A phenylalanine stood out from a helix at the binding site on the target, the bacterial large ribosomal subunit protein bL17. Beside it ran a strip of nonpolar side chains, bordered by acidic and basic ones. The binder was a 78-residue minibinder that faced this surface with two helices. All structures and binding effects described here came from computer models of the interface, and none was measured.

Target sequence: MRHRLSKNKLSRPSNQRKALLRNLVSDTIMHGRIKTTKAKAKEARPILEKMITLSKTKDFNSIRKVSEFILDKSVVDHLFENVSEKFTERNGGYSRIVLLGTRQGDNAEIALLELVD

Starting binder sequence: GVLEQLKKLKEEYEFANFIFRRDFEARARKVLEAPEDELSEEEKEKKLKQNFKEYKKARKSAFEIYTKERKELLAQLQ

Predicted complex (target, then binder):
């Protein structure tokens, strides 16, 4: 029957996943690249791309939309000041995932999520 | 609550204005520092005027949104 979800569709797992994704996106913005699992990189990349697209429109609503996800103002500031300037002429494709092989132990696929150029 | 939302809205507005001013100043500096063989004096004036117009537009738009949302939040404090 229907058993699936009760689970943890409640805020707890979602909050932990959101916090993880917030940190991955923030770190990629601040450092240009981050090493993580392939699965996490694939989840983070579309969010990172959305944040960069928003940063190209420097108006109140765009800044607020970014700030709703990226809570650290210094990261938002860096995105709008430095990162957005790198991609003024590009529409999408601001980041890539580079596979780095598997980690011993759990065989997780490891990847690099990084800003292009 | 409403009071916390008002505080957040004000902080967001102030942060946005900080970003607008820094962006405006950075663009103005790049124009003013350009050598004359890249930008003539006339081209510099046109770019600076456009830069200020875009800055004023961003500030005005943000103020209109801020004041509208602030009024809506204040109405909830009956």
């Amino acid at each position: 029957m229907r058993h699936r979800l009760s689970k943890n569709k409640l805020s707890r797992p979602s909050n932990q996943r959101k916090a993880l994704l917030r940190n991955l996106v923030s770190d990629t913005i601040m450092h240009g690249r981050i090493k993580t699992t392939k699965a996490k990189a694939k989840e983070a990349r579309p969010i990172l791309e959305k944040m960069i697209t928003l940063s190209k429109t420097k108006d109140f609503n765009s800044i607020r939309k970014v700030s709703e996800f990226i809570l650290d103002k210094s990261v938002v500031d860096h995105l709008f000041e430095n990162v957005s300037e790198k991609f003024t002429e590009r529409n999408g494709g601001y980041s890539r995932i580079v596979l780095l092989g598997t980690r011993q132990g759990d065989n997780a696929e490891i990847a690099l999520l990084e800003l292009v150029d | 609550g409403v009071l916390e939302q008002l505080k957040k809205l004000k902080e967001e507005y102030e942060f946005a204005n900080f970003i607008f001013r820094r962006d405006f100043e950075a663009r103005a500096r790049k124009v003013l520092e350009a050598p004359e063989d890249e930008l003539s004096e006339e081209e510099k004036e046109k770019k600076l005027k456009q830069n200020f117009k875009e800055y004023k537009k961003a500030r005005k738009s943000a103020f209109e949104i801020y004041t509208k949302e602030r009024k809506e939040l204040l109405a909830q404090l009956q």

The binder's first helix lay along target I63, V76 and F80, while residues from both helices surrounded target F60. The starting design served as the first lead.

Trial 1 combined F15->E and R22->Y in the first helix. F15 had rested against target I63, K73, V76 and D77, and R22 had formed salt bridges with target D77 and E81. The variant was predicted to bind much more weakly. E15 kept its packing only with K73 and brought a negative charge near D77, while Y22 touched E81 without any salt bridge. Lost nonpolar contact and a poorer charge match probably both contributed.

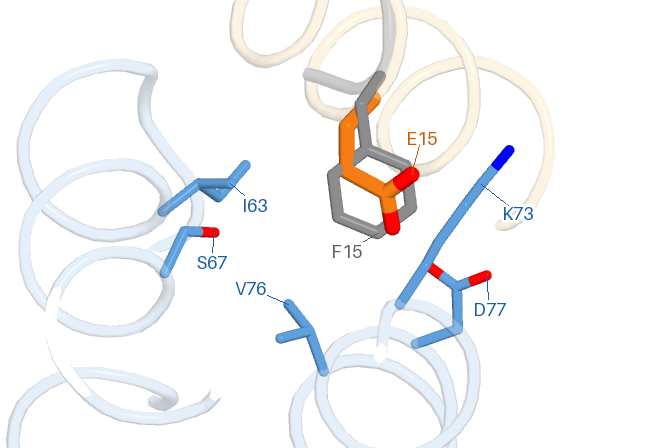
F15->E, with the old side chain in gray, the new one in orange, and target I63, S67, K73, V76 and D77 in blue. Only one of the repeated predictions is pictured each time, with dashes for its possible hydrogen bonds; the text follows the consensus of the predictions, so the two can differ.

In trial 2, L9->R replaced a first-helix leucine that had only grazed target F60 and R64. Computed binding went down sharply. The new arginine sat close to R64, so repulsion between the positive charges was the likely cause.

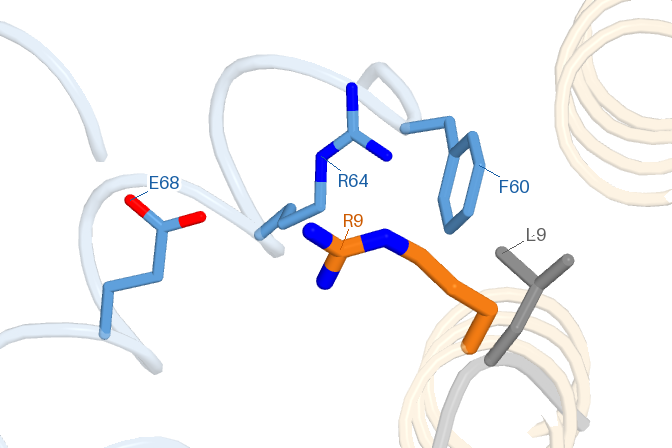
L9->R beside target F60, R64 and E68.

Trial 3 made F20->N, where the first helix had laid an aromatic ring against target D59, F60 and I63. This was expected to be a far weaker binder. It could not be placed reliably on the target, so its contacts were unknown. A small polar amide was presumably a poor substitute for a ring covering nonpolar surface.

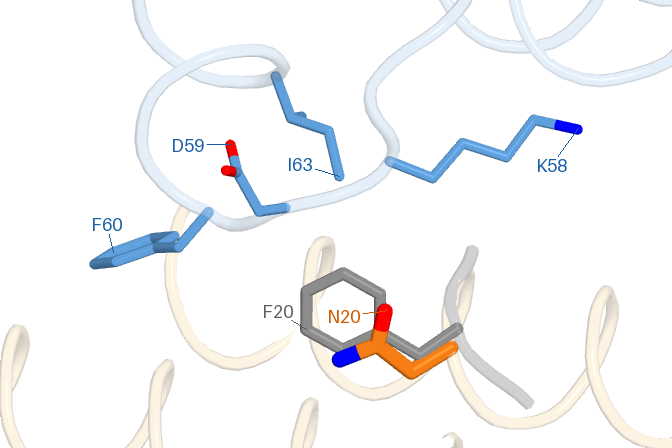
F20->N, overlaid on the lead's pose, with target K58, D59, F60 and I63.

Trial 4 paired I19->E in the first helix with A62->V in the second. I19 had nestled against target I63 and F80, and A62 against target F60. The pair was computed to be strongly unfavorable, and no dependable binding mode emerged. Burying a carboxylate in a nonpolar patch could have been responsible, as could crowding F60 with a branched side chain.

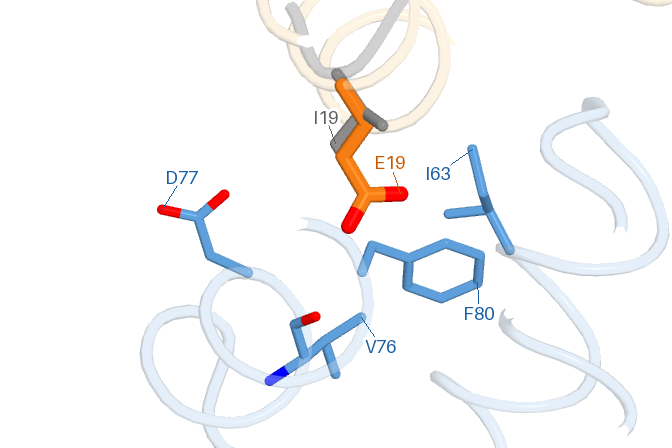
I19->E, superimposed on the lead's pose, with target I63, V76, D77 and F80.

The mutation in trial 5, F18->Y, added a hydroxyl to a first-helix ring that had scarcely reached target D77. The variant was predicted to bind more tightly and became the current lead. Y18 leaned on D77 and formed a hydrogen bond to it, suggesting that a donor suited this acidic edge better than a bare ring.

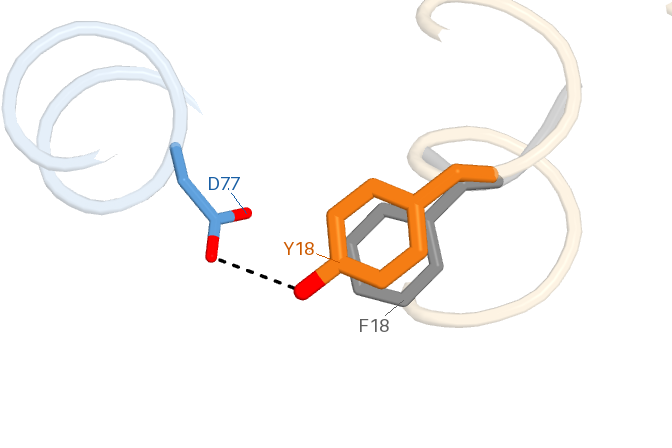
F18->Y next to target D77.

Trial 6 tried F15->W, enlarging a ring that in the current lead contacted target I63, K73 and V76. Computed binding went down. The tryptophan still met K73 and V76 but no longer I63, so the bulkier indole probably could not settle into the same recess.

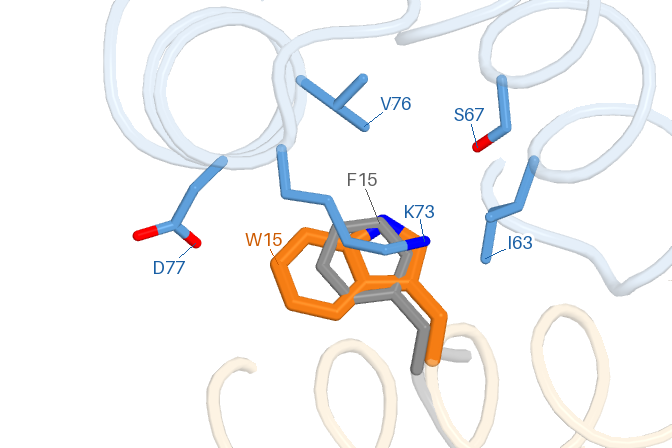
F15->W among target I63, S67, K73, V76 and D77.

Trial 7 introduced E12->K and I19->V in the first helix. E12 had lain against target F60 and made a salt bridge with target R64, while I19 had spanned target I63 and F80. Together they were predicted to impair binding severely, and the bound arrangement was uncertain. Lysine would have turned attraction to R64 into repulsion, and valine would have filled less space, but the trial did not separate these effects.

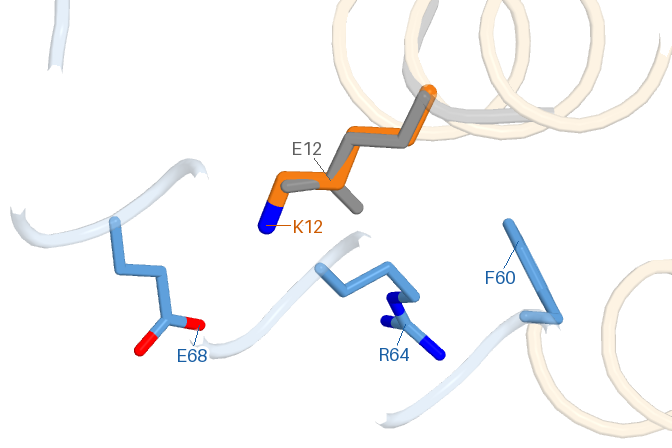
E12->K, placed on the lead's pose, with target F60, R64 and E68.

Trial 8 moved to the second helix with I65->Q, at an isoleucine that had flanked target F60. The result was expected to be a much weaker binder, and its position on the target was unresolved. A polar amide probably made a poorer wall around the F60 ring than the branched hydrocarbon had.

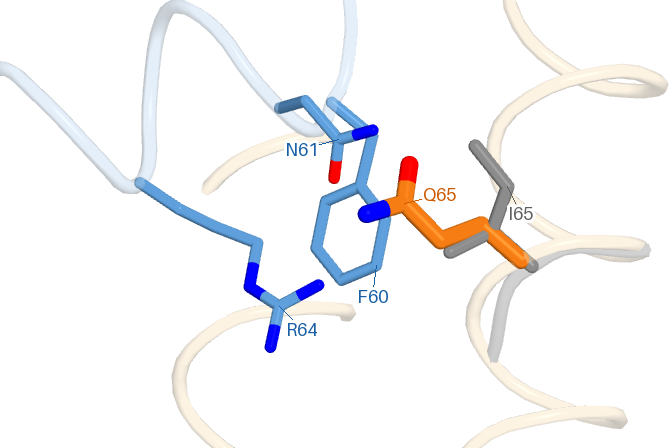
I65->Q, overlaid on the lead's pose, with target F60, N61 and R64.

Trial 9 brought F52->L and Y66->R, both in the second helix. F52 had made no lasting contact with the target, and Y66 had only brushed target F60. Computed binding went up, and both mutations joined Y18 in the current lead. L52 likewise lacked a steady partner and R66 remained at the fringe of F60, so the contacts did not explain the gain, and neither mutation could be credited alone.

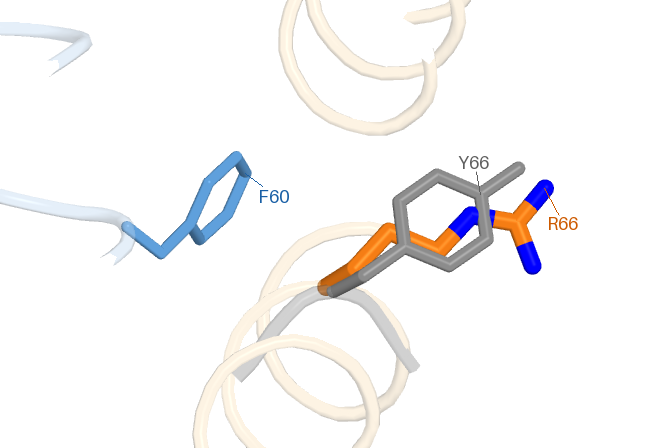
Y66->R near target F60.

In trial 10, R66->V replaced the newly installed arginine, with its glancing contact to target F60. Predicted binding was essentially unchanged, and the current lead kept R66. Valine made firmer contact with F60, but binder Y13 lost its own contact with that ring, so the two changes may have cancelled.

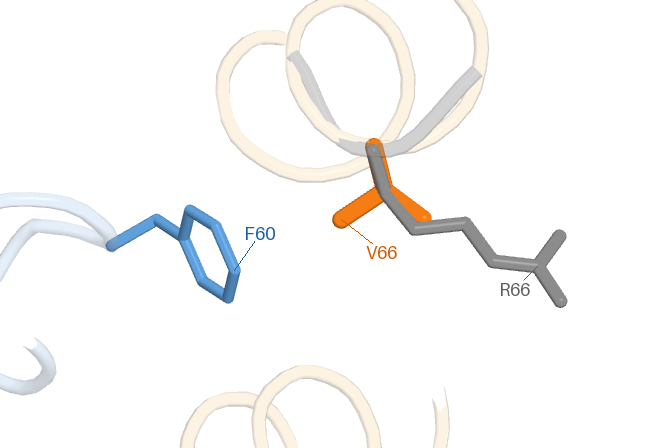
R66->V near target F60.

Trial 11 coupled F15->I with the reversion Y18->F. F15 had touched target I63, K73 and V76, and Y18 had been hydrogen-bonded to target D77. The variant was predicted to bind far more weakly. I15 reached only K73, and F18 lay against D77 without the hydrogen bond. Elsewhere, binder A16 met target I63, and target F60 gained binder R66 but lost binder E12. Reduced reach at position 15 and the missing hydroxyl were both plausible causes.

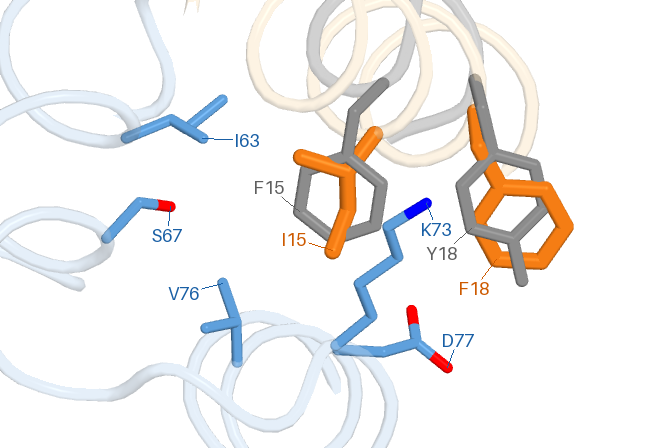
F15->I and Y18->F with target I63, S67, K73, V76 and D77.

Trial 12 tested R22->L, removing the charge that had paired with target D77 and E81. The mutation was computed to be unfavorable. Leucine hardly reached either acid, binder Y18 let go of D77, and binder I19 shifted from target F80 to D77. Binder E12 and D23 also ended up near like charges, target E68 and E81 respectively. A positive residue here seemed to help seat the helix against the acidic patch.

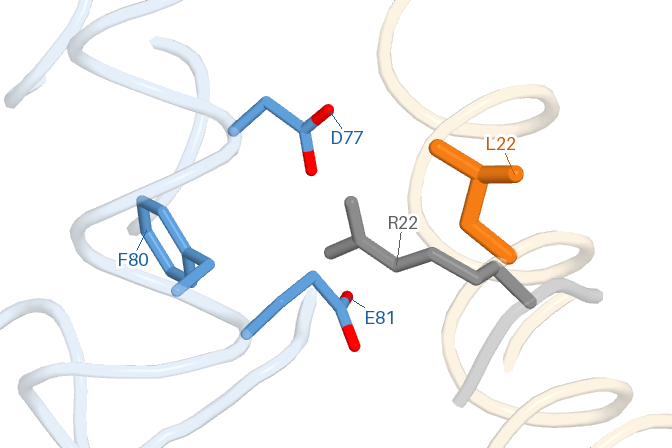
R22->L facing target D77, F80 and E81.

Trial 13 combined Y13->H with R22->Y in the first helix. Y13 had bordered target F60, and R22 had bridged target D77 and E81. Computed binding fell steeply, and no trustworthy placement was found. The variant probably gave up both cover for F60 and attraction to the acids. As in trial 1, the tyrosine at position 22 came with another mutation, so its own share was unknown.

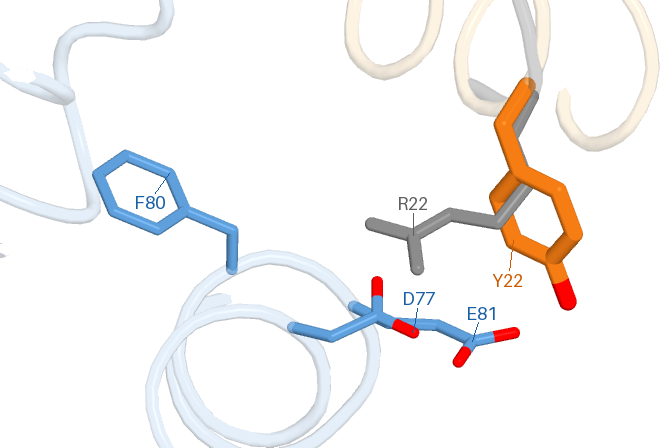
R22->Y, superimposed on the lead's pose, with target D77, F80 and E81.

Trial 14 shortened two neighbors through E12->D and Y13->S. Both had touched target F60, and E12 had also paired with target R64. This variant was expected to be a weaker binder. D12 still touched R64, but it left F60 and made its salt bridge with target K73. S13 stayed against F60, while binder D23 lost its packing with target K58. The shorter side chains may have let the helix shift into a poorer fit.

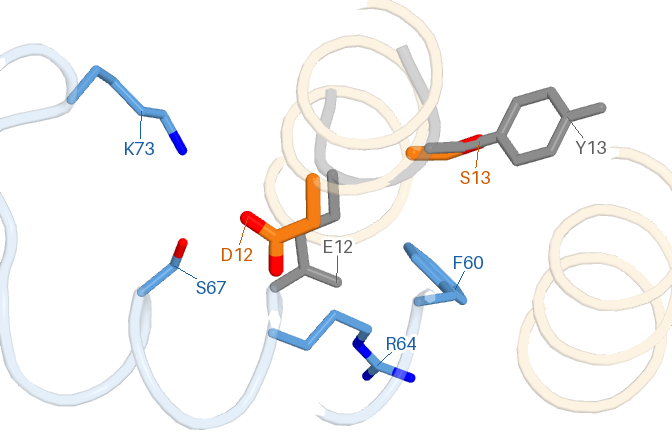
E12->D and Y13->S with target F60, R64, S67 and K73.

In trial 15, D23->V replaced a first-helix aspartate that had lain against target K58 and formed a salt bridge with it. The mutation was predicted to improve binding and was carried into the current lead. V23 kept contact with K58 and added target F80 and E81. Binder I19 reached target D77, binder A26 met E81, and binder R27 paired with target E85. These gains apparently outweighed losing the K58 salt bridge, the binder's Y18 hydrogen bond and its R22 salt bridge to E81. A nonpolar side chain probably suited a spot beside F80 and the target's glutamates better than an acid did.

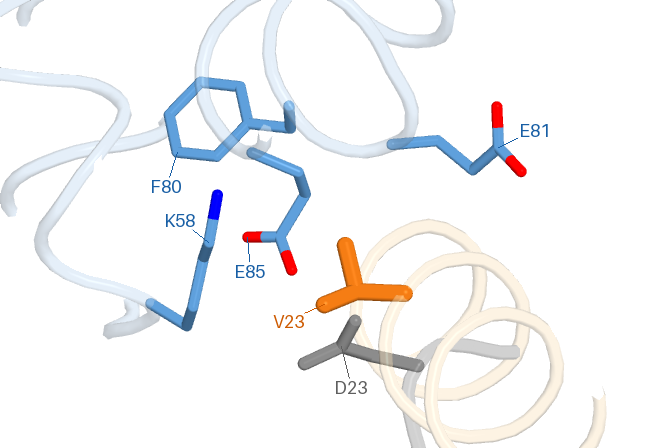
D23->V among target K58, F80, E81 and E85.

Trial 16 joined A16->W in the first helix to E69->D in the second. A16 had sat against target F60, and E69 had formed a salt bridge with target R64. The pair was computed to be highly unfavorable. D69 preserved the salt bridge, and W16 spread over target D59, F60 and I63, but binder F20 lost D59 and I63. Binder Y18 also left target D77, although R22 regained its bridge to target E81. The tryptophan may have crowded out F20, but a cost from D69 could not be excluded.

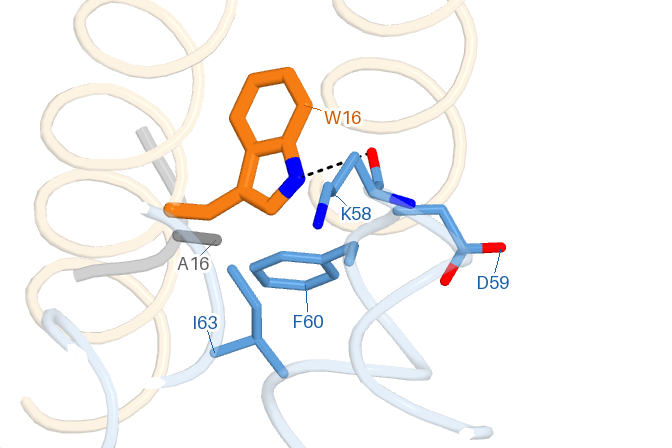
A16->W with target K58, D59, F60 and I63.

Trial 17 made I19->Y, at a residue then in contact with target I63, D77 and F80. The variant was predicted to bind much more weakly. Y19 retained I63 and F80 and even formed a hydrogen bond to the F80 backbone, and binder R22 recovered its bridge to target E81. However, binder Y18 came away from D77, and binder V23 from target K58 and F80. The large ring probably propped its neighbors off the surface.

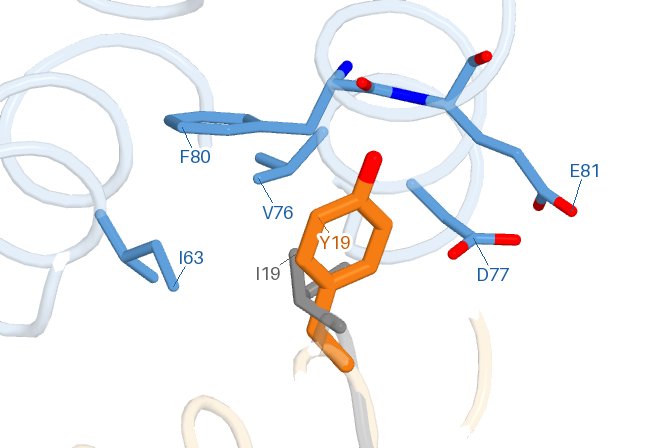
I19->Y beside target I63, V76, D77, F80 and E81.

Trial 18 exchanged one basic residue for another with R22->K. The arginine had rested on target D77 and E81, with a salt bridge to D77. Computed binding stayed about level, and R22 was retained. Lysine touched only E81, while binder Y18 regained its hydrogen bond to D77. That bond may have compensated, or positive charge near the acids may have mattered more than any particular salt bridge.

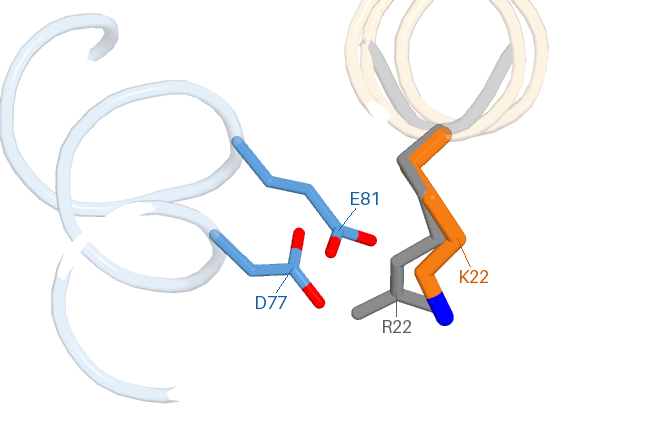
R22->K facing target D77 and E81.

The best design overall was the lead from trial 15, carrying F18->Y, D23->V, F52->L and Y66->R. It was predicted to bind far more tightly than the starting design, and its interface was modelled with confidence.

Final binder sequence: GVLEQLKKLKEEYEFANYIFRRVFEARARKVLEAPEDELSEEEKEKKLKQNLKEYKKARKSAFEIRTKERKELLAQLQ

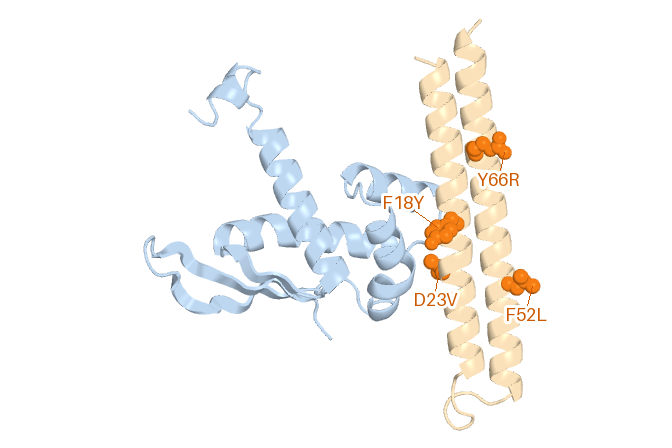
The whole final complex, with the target in pale blue, the binder in pale orange and the side chains that differ from the start as orange spheres.

Taken together, the predictions favored a close, largely nonpolar enclosure for target F60, supplied by binder L9, Y13, A16, A62 and I65. Next to it they favored acidic partners for target R64, here binder E12 and E69. Along target I63, V76 and F80, the preferred binder residues were F15, I19 and F20, with a small nonpolar V23 extending the contact. Size appeared to matter as much as chemistry, since tryptophan at 15 and tyrosine at 19 each lowered computed binding. At the acidic edge formed by target D77 and E81, the predictions favored tyrosine at binder position 18 and either arginine or lysine at 22. Position 66 accepted arginine or valine about equally.

The binder changes that the predictions disfavored most were a positive charge at position 9 beside target R64, polar amides at 20 or 65, and a large ring at 19. Tryptophan at 16 was also suspect, though it was never tried alone. On this target, the modelled interfaces favored side chains that filled the available space while leaving the neighboring nonpolar contacts in place.